Engineer: What surface of the target does this antibody Fv cover?

Analyst: The target is a bacterial DUF2188 domain-containing protein. The light chain lies across strands bearing aromatic and acidic side chains, while the heavy chain meets a charged helical patch. All structures and binding effects here are computed estimates that experiments would have to confirm.

Engineer: The target sequence is: MKRADLDTVLTHDGREWVVRADGIEARGADWGELDESLRRALAGSGRYAPGSRVRVFMGFDFETLPRWLRQYHYHYFNRWVEIRV

The starting binder, numbered sequentially along each chain, is: VH: DVQLQESGPSLVKPSQTLSLTCSVTGDSISDNYWSWIRKFPGNRLEYMGFVKYDGDTYYNPSLKSRISITRDTSKNQYYLDLNSVTTEDTATYYCANFSLRYWGQGTLVTVSA VL: DIVLTQSPATLSVTPGNSVSLSCRASQSVHVDLHWYQQKSHESPRLLIKYAWIRESGIPSRFSGSGSGTDFTLSINSVETEDFGMYFCQQSYSELVTFGGGTKLEIK

A model of the two together, with the target as the first chain:
Amino acid sequence: MKRADLDTVLTHDGREWVVRADGIEARGADWGELDESLRRALAGSGRYAPGSRVRVFMGFDFETLPRWLRQYHYHYFNRWVEIRV
Amino acid sequence: DVQLQESGPSLVKPSQTLSLTCSVTGDSISDNYWSWIRKFPGNRLEYMGFVKYDGDTYYNPSLKSRISITRDTSKNQYYLDLNSVTTEDTATYYCANFSLRYWGQGTLVTVSA
Amino acid sequence: DIVLTQSPATLSVTPGNSVSLSCRASQSVHVDLHWYQQKSHESPRLLIKYAWIRESGIPSRFSGSGSGTDFTLSINSVETEDFGMYFCQQSYSELVTFGGGTKLEIK
């Protein structure tokens, strides 16, 4: 059974990637910026000890798929990422 | 706003091909993914498959040998063909967009000798 | 296939009371779980997407919670127009699947 420490929704708002979970939001123009923004949000949340590894699932909301990305299969944008707080 | 409407015969004989049309307004079918879903008597919903804007398809493995989903971009329509039907294919058939946010009104198709 | 099990099959409720509907997945679907309402002679209506995100135009008395395998749809102060069928649907796997439904009926 695959388990995430944090399950999130990934969207694209036309300008940048956005990831949301309960009480947490992060943004970035690319996935590298997004992931660093998420690390800062997790660190600032008080929910995770410094140095913790947080395994994050990002489920992509297809309705937000920009036209320039439509050539890819929709599951391509679901992500697993490990964030070291 | 996107609107979808199913059309086709309401009665099909066993062993024939069930053929339905979905007419789409408010969006171009060449810009998105388009689905077929059916609801059996007793309220069981089954996802049948989709066609992409480029004509590529995905089919529910349980239907793969019998199903075809195609499109005609000049008419802004896409189609369901289900061959070799039995009475177990009696259902209300819906067309919908990929995320299943917009649905047609549904059309009941009865398969009866 | 990912099986979605909804419980109870039928809920009888007096208008004004609150209810919770359950959906359990046979394996983790993370947050890729969505809720629909279907009234008699109507097509399904999306209520909640991605476990907790209310669709535009859906009354605030509807809310969703859960992730992974266990999900809940809550309706605070049920109104007479809320009676009908409720389905969960997962989009995590390539094959979309639906739950068997919960019928919400007047007590």

I'm worried that heavy Y53F with light H30F and V31A might wreck binding. Should I be?

Analyst: Yes, binding is predicted to be far worse. Light H30 hydrogen-bonds to target D7 and rests against D7, F57 and W80, while light V31 touches D7 and V9. Phenylalanine cannot make that bond, and alanine offers less surface. Heavy Y53 only grazes the target. The mutant has no reliable pose, and no single swap can be blamed.

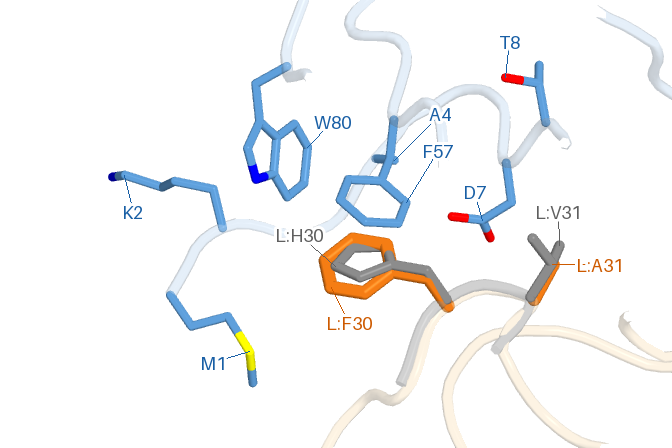
Light H30F and V31A near target D7, F57 and W80, with old side chains gray, new ones orange and target residues blue. Throughout, dashed lines are the polar contacts of just the one model drawn; the text goes by what most predictions agree on, which may be fewer bonds.

Engineer: What is the expected effect of light H30M, K49R and E94L?

Analyst: They are expected to diminish binding greatly. Methionine lacks the ring and hydrogen-bonding nitrogens of light H30. Light K49 forms a salt bridge with target D61, which arginine could in principle keep, and light E94 has no lasting contact. With no dependable pose, the explanation stays tentative.

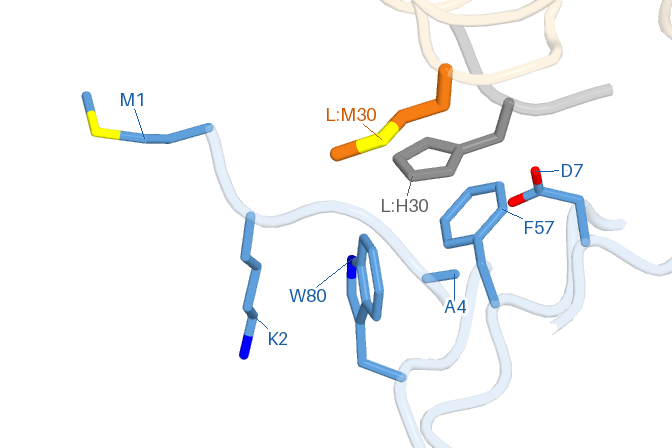
Light H30M near target D7, F57 and W80.

Engineer: Do heavy Y53N and F98Y make this a weaker binder?

Analyst: No, a stronger one by prediction, so both enter the baseline. Heavy Y53, in CDR-H2, brushes target R70 and Q71, but N53 holds no steady contact here. Neither does either ring at heavy 98, in CDR-H3. The contacts don't explain the gain.

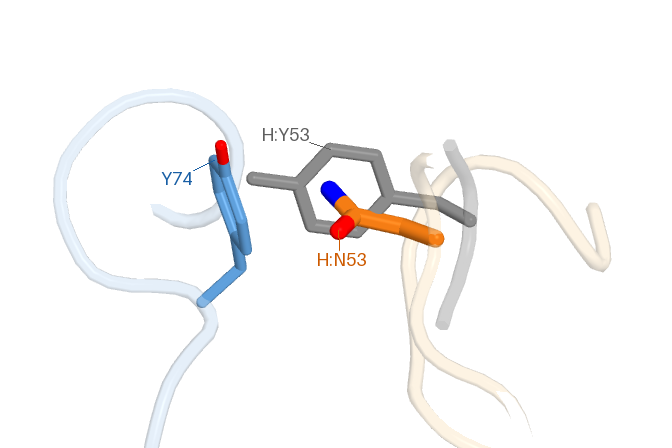
Heavy Y53N near target Y74, with the old binder laid onto the new pose.

Engineer: Should I worry about heavy N97F?

Analyst: Yes, binding is predicted to worsen. In CDR-H3, heavy N97 hydrogen-bonds to target E63, whereas phenylalanine merely leans on it. A carboxylate probably prefers the polar partner. Elsewhere, heavy N32 gains a hydrogen bond to target R70, and light D32 loses contact with target F57.

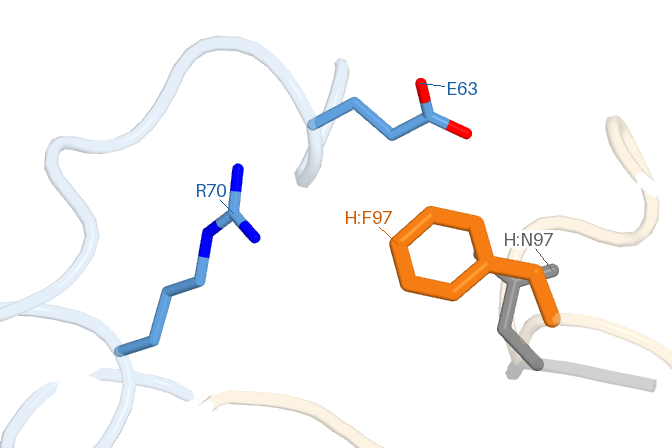
Heavy N97F with target E63 and R70.

Engineer: What should I expect from heavy N32K with light Q27F and H30F?

Analyst: Much weaker predicted binding, with no credible pose. Heavy N32 and light Q27 sit at the fringe of the interface, while light H30 again gives up its bond to target D7. I suspect that loss, though lysine near target R70 could also be unfavorable.

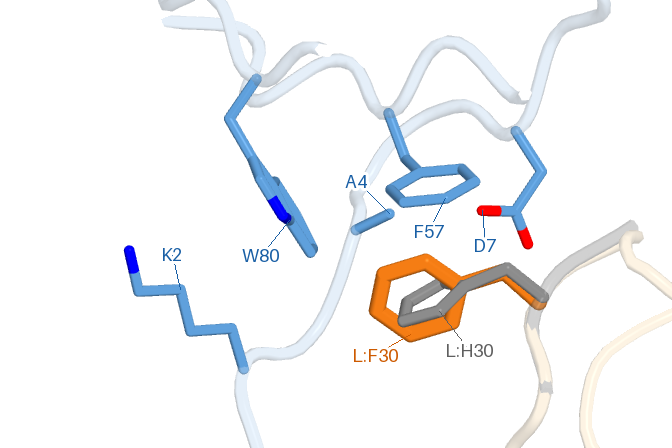
Light H30F near target D7, F57 and W80, with the mutant laid onto the earlier design's pose.

Engineer: Do heavy D31Q and light H30M weaken binding?

Analyst: Yes, severely in the prediction, which finds no convincing pose. Heavy D31, in CDR-H1, lies against target R67, and glutamine removes its complementary charge. Methionine again replaces the histidine serving target D7, F57 and W80. Either loss could matter.

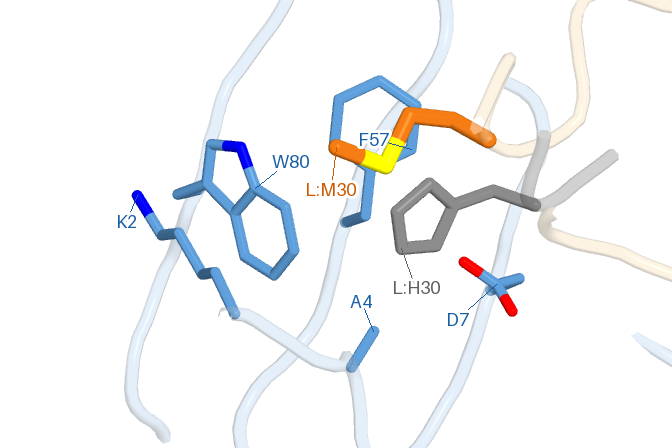
Light H30M beside target D7, F57 and W80.

Engineer: Might heavy G26S and light Y92E wreck binding?

Analyst: Yes, it is predicted to fall sharply, leaving no trustworthy pose. Light Y92, in CDR-L3, packs against target F57, and a charged glutamate seems a poor replacement beside that ring. Heavy G26 hardly reaches target R67, but losing glycine could strain its loop.

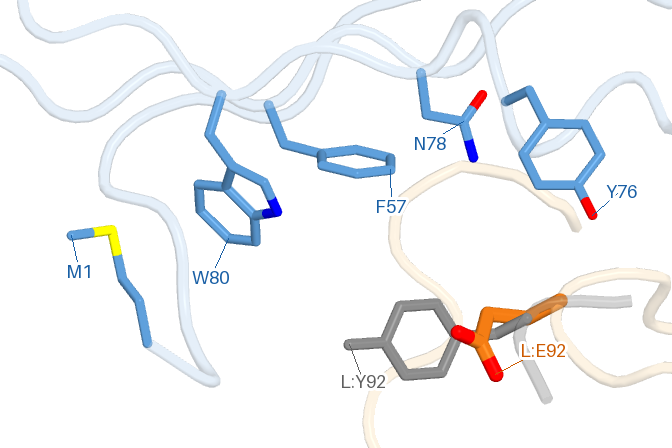
Light Y92E near target F57, Y76 and W80.

Engineer: Briefly, what is the expected effect of light D32L?

Analyst: It is expected to enhance binding, and joins the baseline. In CDR-L1, light D32 touches target F57 and hydrogen-bonds to N78. Leucine gives up that bond but covers both F57 and G59, suggesting this spot rewards nonpolar packing.

The interface also readjusts. Heavy F50 and Y98 reach target H75, and light W52 reaches A21. Meanwhile, light V31 leaves target V9, light K49 loses its salt bridge, and light Y50 loses its bond to the target F60 backbone.

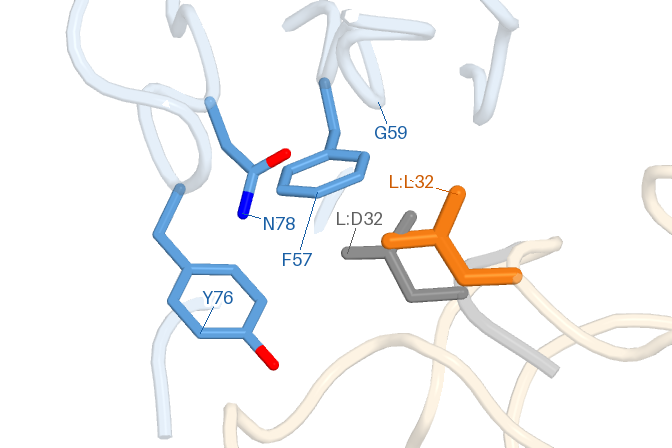
Light D32L with target F57, G59 and N78.

Engineer: Do heavy D31E and light W52E make it weaker?

Analyst: No, predicted binding is about the same, and the baseline stays. Heavy E31 keeps a backbone hydrogen bond to target R70 but loses aspartate's packing and salt bridge with R67. In CDR-L2, light W52 lies over target R20, A21 and D22, where glutamate finds no stable hold. The pose shifts, and the contacts don't explain why these losses cost so little.

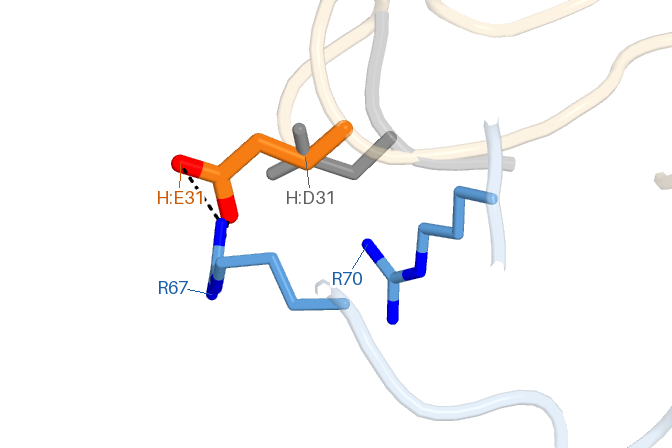
Heavy D31E with target R67 and R70.

Engineer: Is heavy Y33T cause for worry?

Analyst: Yes, binding is predicted to worsen. Heavy Y33 rests on target F62 and H75, and threonine appears too short to reach either. Heavy Y98 and light E94 also lose H75, although heavy K52 picks up target Y74. This lone swap argues for a large ring here.

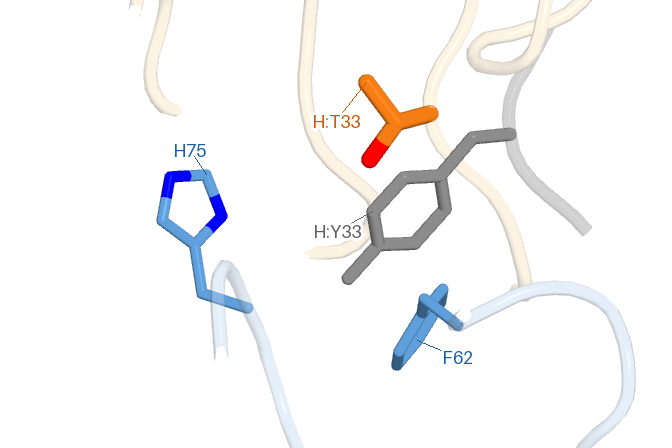
Heavy Y33T with target F62 and H75.

Engineer: What is the forecast for heavy D27E with light W52F and V96Y?

Analyst: They are expected to enhance binding, and all three are carried forward. Light F52 covers target R20, A21 and D22 as tryptophan does, so the smaller ring seems sufficient. Heavy E27 newly skims target R70, and light 96 has no steady contact before or after. Heavy Y33, heavy F50 and light E94 lose target H75. None of this clearly accounts for the gain.

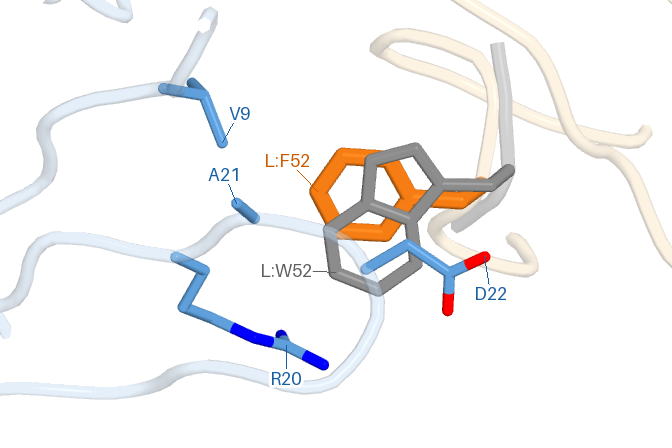
Light W52F with target R20, A21 and D22.

Engineer: Do heavy Y33H and light Y50S give a weaker binder?

Analyst: Yes, weaker by prediction. Heavy H33 keeps target F62 and adds Y74, but lacks tyrosine's hydrogen bond to the H73 backbone. Light S50 keeps target V9 but loses the packing and hydrogen bond with D61. Both shorter side chains plausibly cost something, even though heavy N97 regains its bond to target E63.

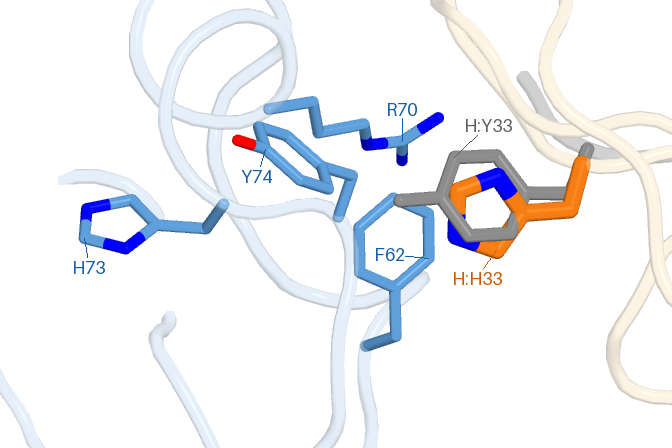
Heavy Y33H with target F62, H73 and Y74.

Engineer: Could heavy Y98F ruin binding?

Analyst: No, it seems to leave predicted binding alone, so the baseline keeps tyrosine. Both rings pack against target F62, and phenylalanine also touches Y74. The hydroxyl looks dispensable in this setting.

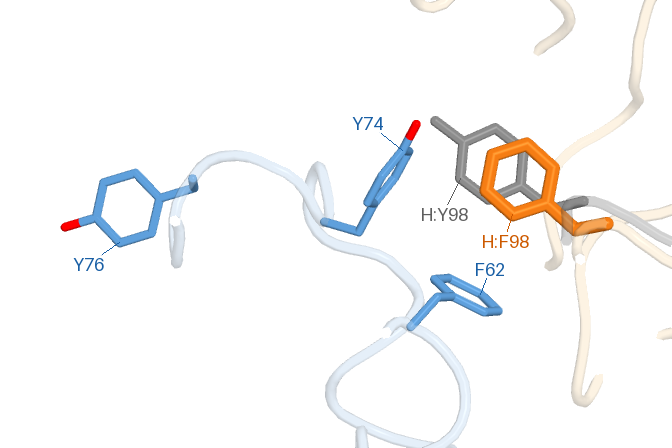
Heavy Y98F with target F62 and Y74.

Engineer: What is expected from heavy D31E and R101D with light L32Y?

Analyst: They are expected to diminish binding. Heavy E31 preserves the contacts with target R67 and R70 this time, while heavy D101 loses arginine's faint touch on target E63. Light Y32 still covers target F57 and G59, adding hydrogen bonds to N78 and the F60 backbone. Light F52 gains target V9, but light Y92 loses F57. Tyrosine may crowd that neighbor, or the charge reversal near E63 may hurt.

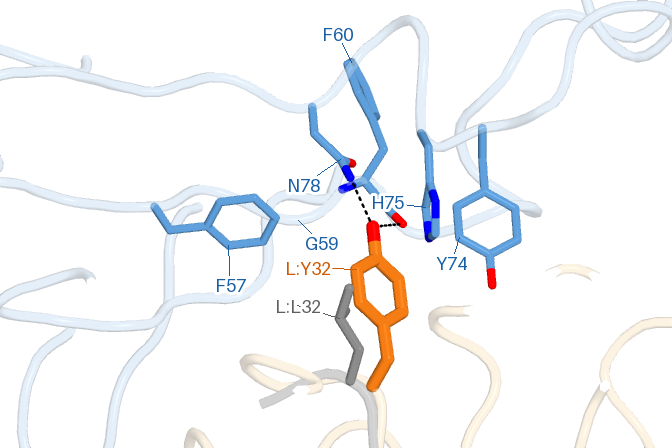
Light L32Y with target F57, G59, F60 and N78.

Engineer: Do heavy R101Q and light H30V weaken binding?

Analyst: Yes, the predicted drop is large, and no reliable pose emerges. Heavy R101 scarcely meets target E63, so light H30 is the likelier cause. Valine can neither hydrogen-bond to target D7 nor offer a ring to F57 and W80.

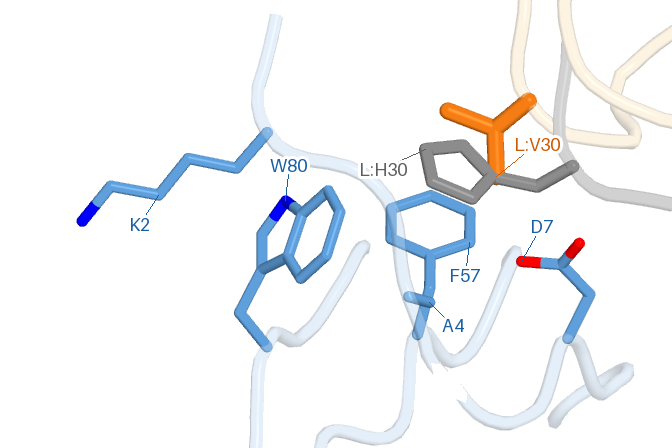
Light H30V near target D7, F57 and W80.

Engineer: Should light E94Q worry me?

Analyst: No, predicted binding is essentially unchanged, and the baseline stands. Light E94 just brushes target Y76. Glutamine touches and hydrogen-bonds to target H73, and the light S91 backbone gains a bond to Y74. Extra polar contacts on this loop may only replace bonds to water.

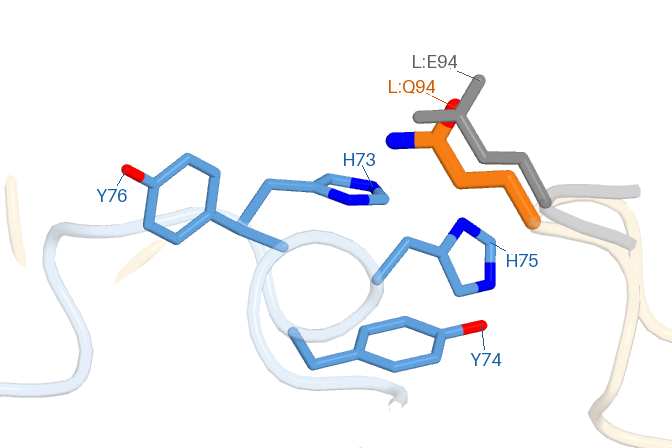
Light E94Q with target H73, Y74 and Y76.

Engineer: Which design is best overall?

Analyst: The one carrying heavy D27E, Y53N and F98Y with light D32L, W52F and V96Y. It is predicted to bind far better than the start, with moderate confidence in its interface. Its sequence is: VH: DVQLQESGPSLVKPSQTLSLTCSVTGESISDNYWSWIRKFPGNRLEYMGFVKNDGDTYYNPSLKSRISITRDTSKNQYYLDLNSVTTEDTATYYCANYSLRYWGQGTLVTVSA VL: DIVLTQSPATLSVTPGNSVSLSCRASQSVHVLLHWYQQKSHESPRLLIKYAFIRESGIPSRFSGSGSGTDFTLSINSVETEDFGMYFCQQSYSELYTFGGGTKLEIK

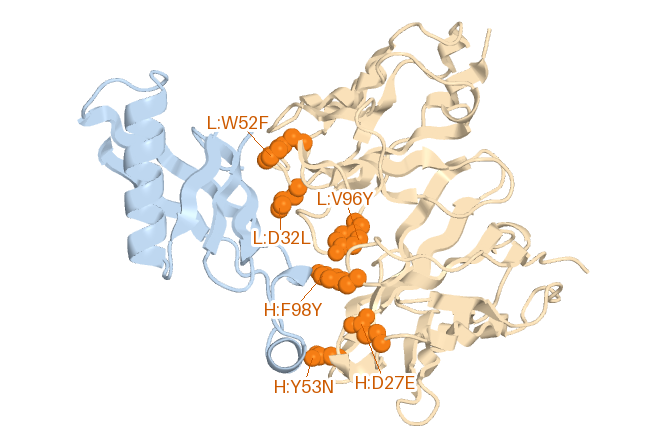
The whole final complex, with the target pale blue, the binder pale orange and side chains that differ from the start as orange spheres.

Engineer: So what does this target want from a binder?

Analyst: On the strands, the predictions favor histidine at light 30, bonding to target D7 while packing against F57 and W80. Every mutant replacing it fares far worse, though always alongside other swaps. Target F57 also suits leucine at light 32, the only gain traced to one swap, and a ring at light 92. Light Y50 spans target V9 and D61, while light F52 covers R20 to D22, a contact that seems less essential.

On the helical side, they favor tyrosine at heavy 33 and either tested ring at heavy 98 against target F62. An acid at heavy 31 complements target R67, heavy S99 hydrogen-bonds to E63, and heavy N53 ends up bonding to the R70 backbone.

They argue against shrinking heavy Y33 or putting phenylalanine at heavy 97 and, less directly, against replacing light H30, shortening light Y50 or charging light 92. Added hydrogen bonds alone do not guarantee better predicted binding.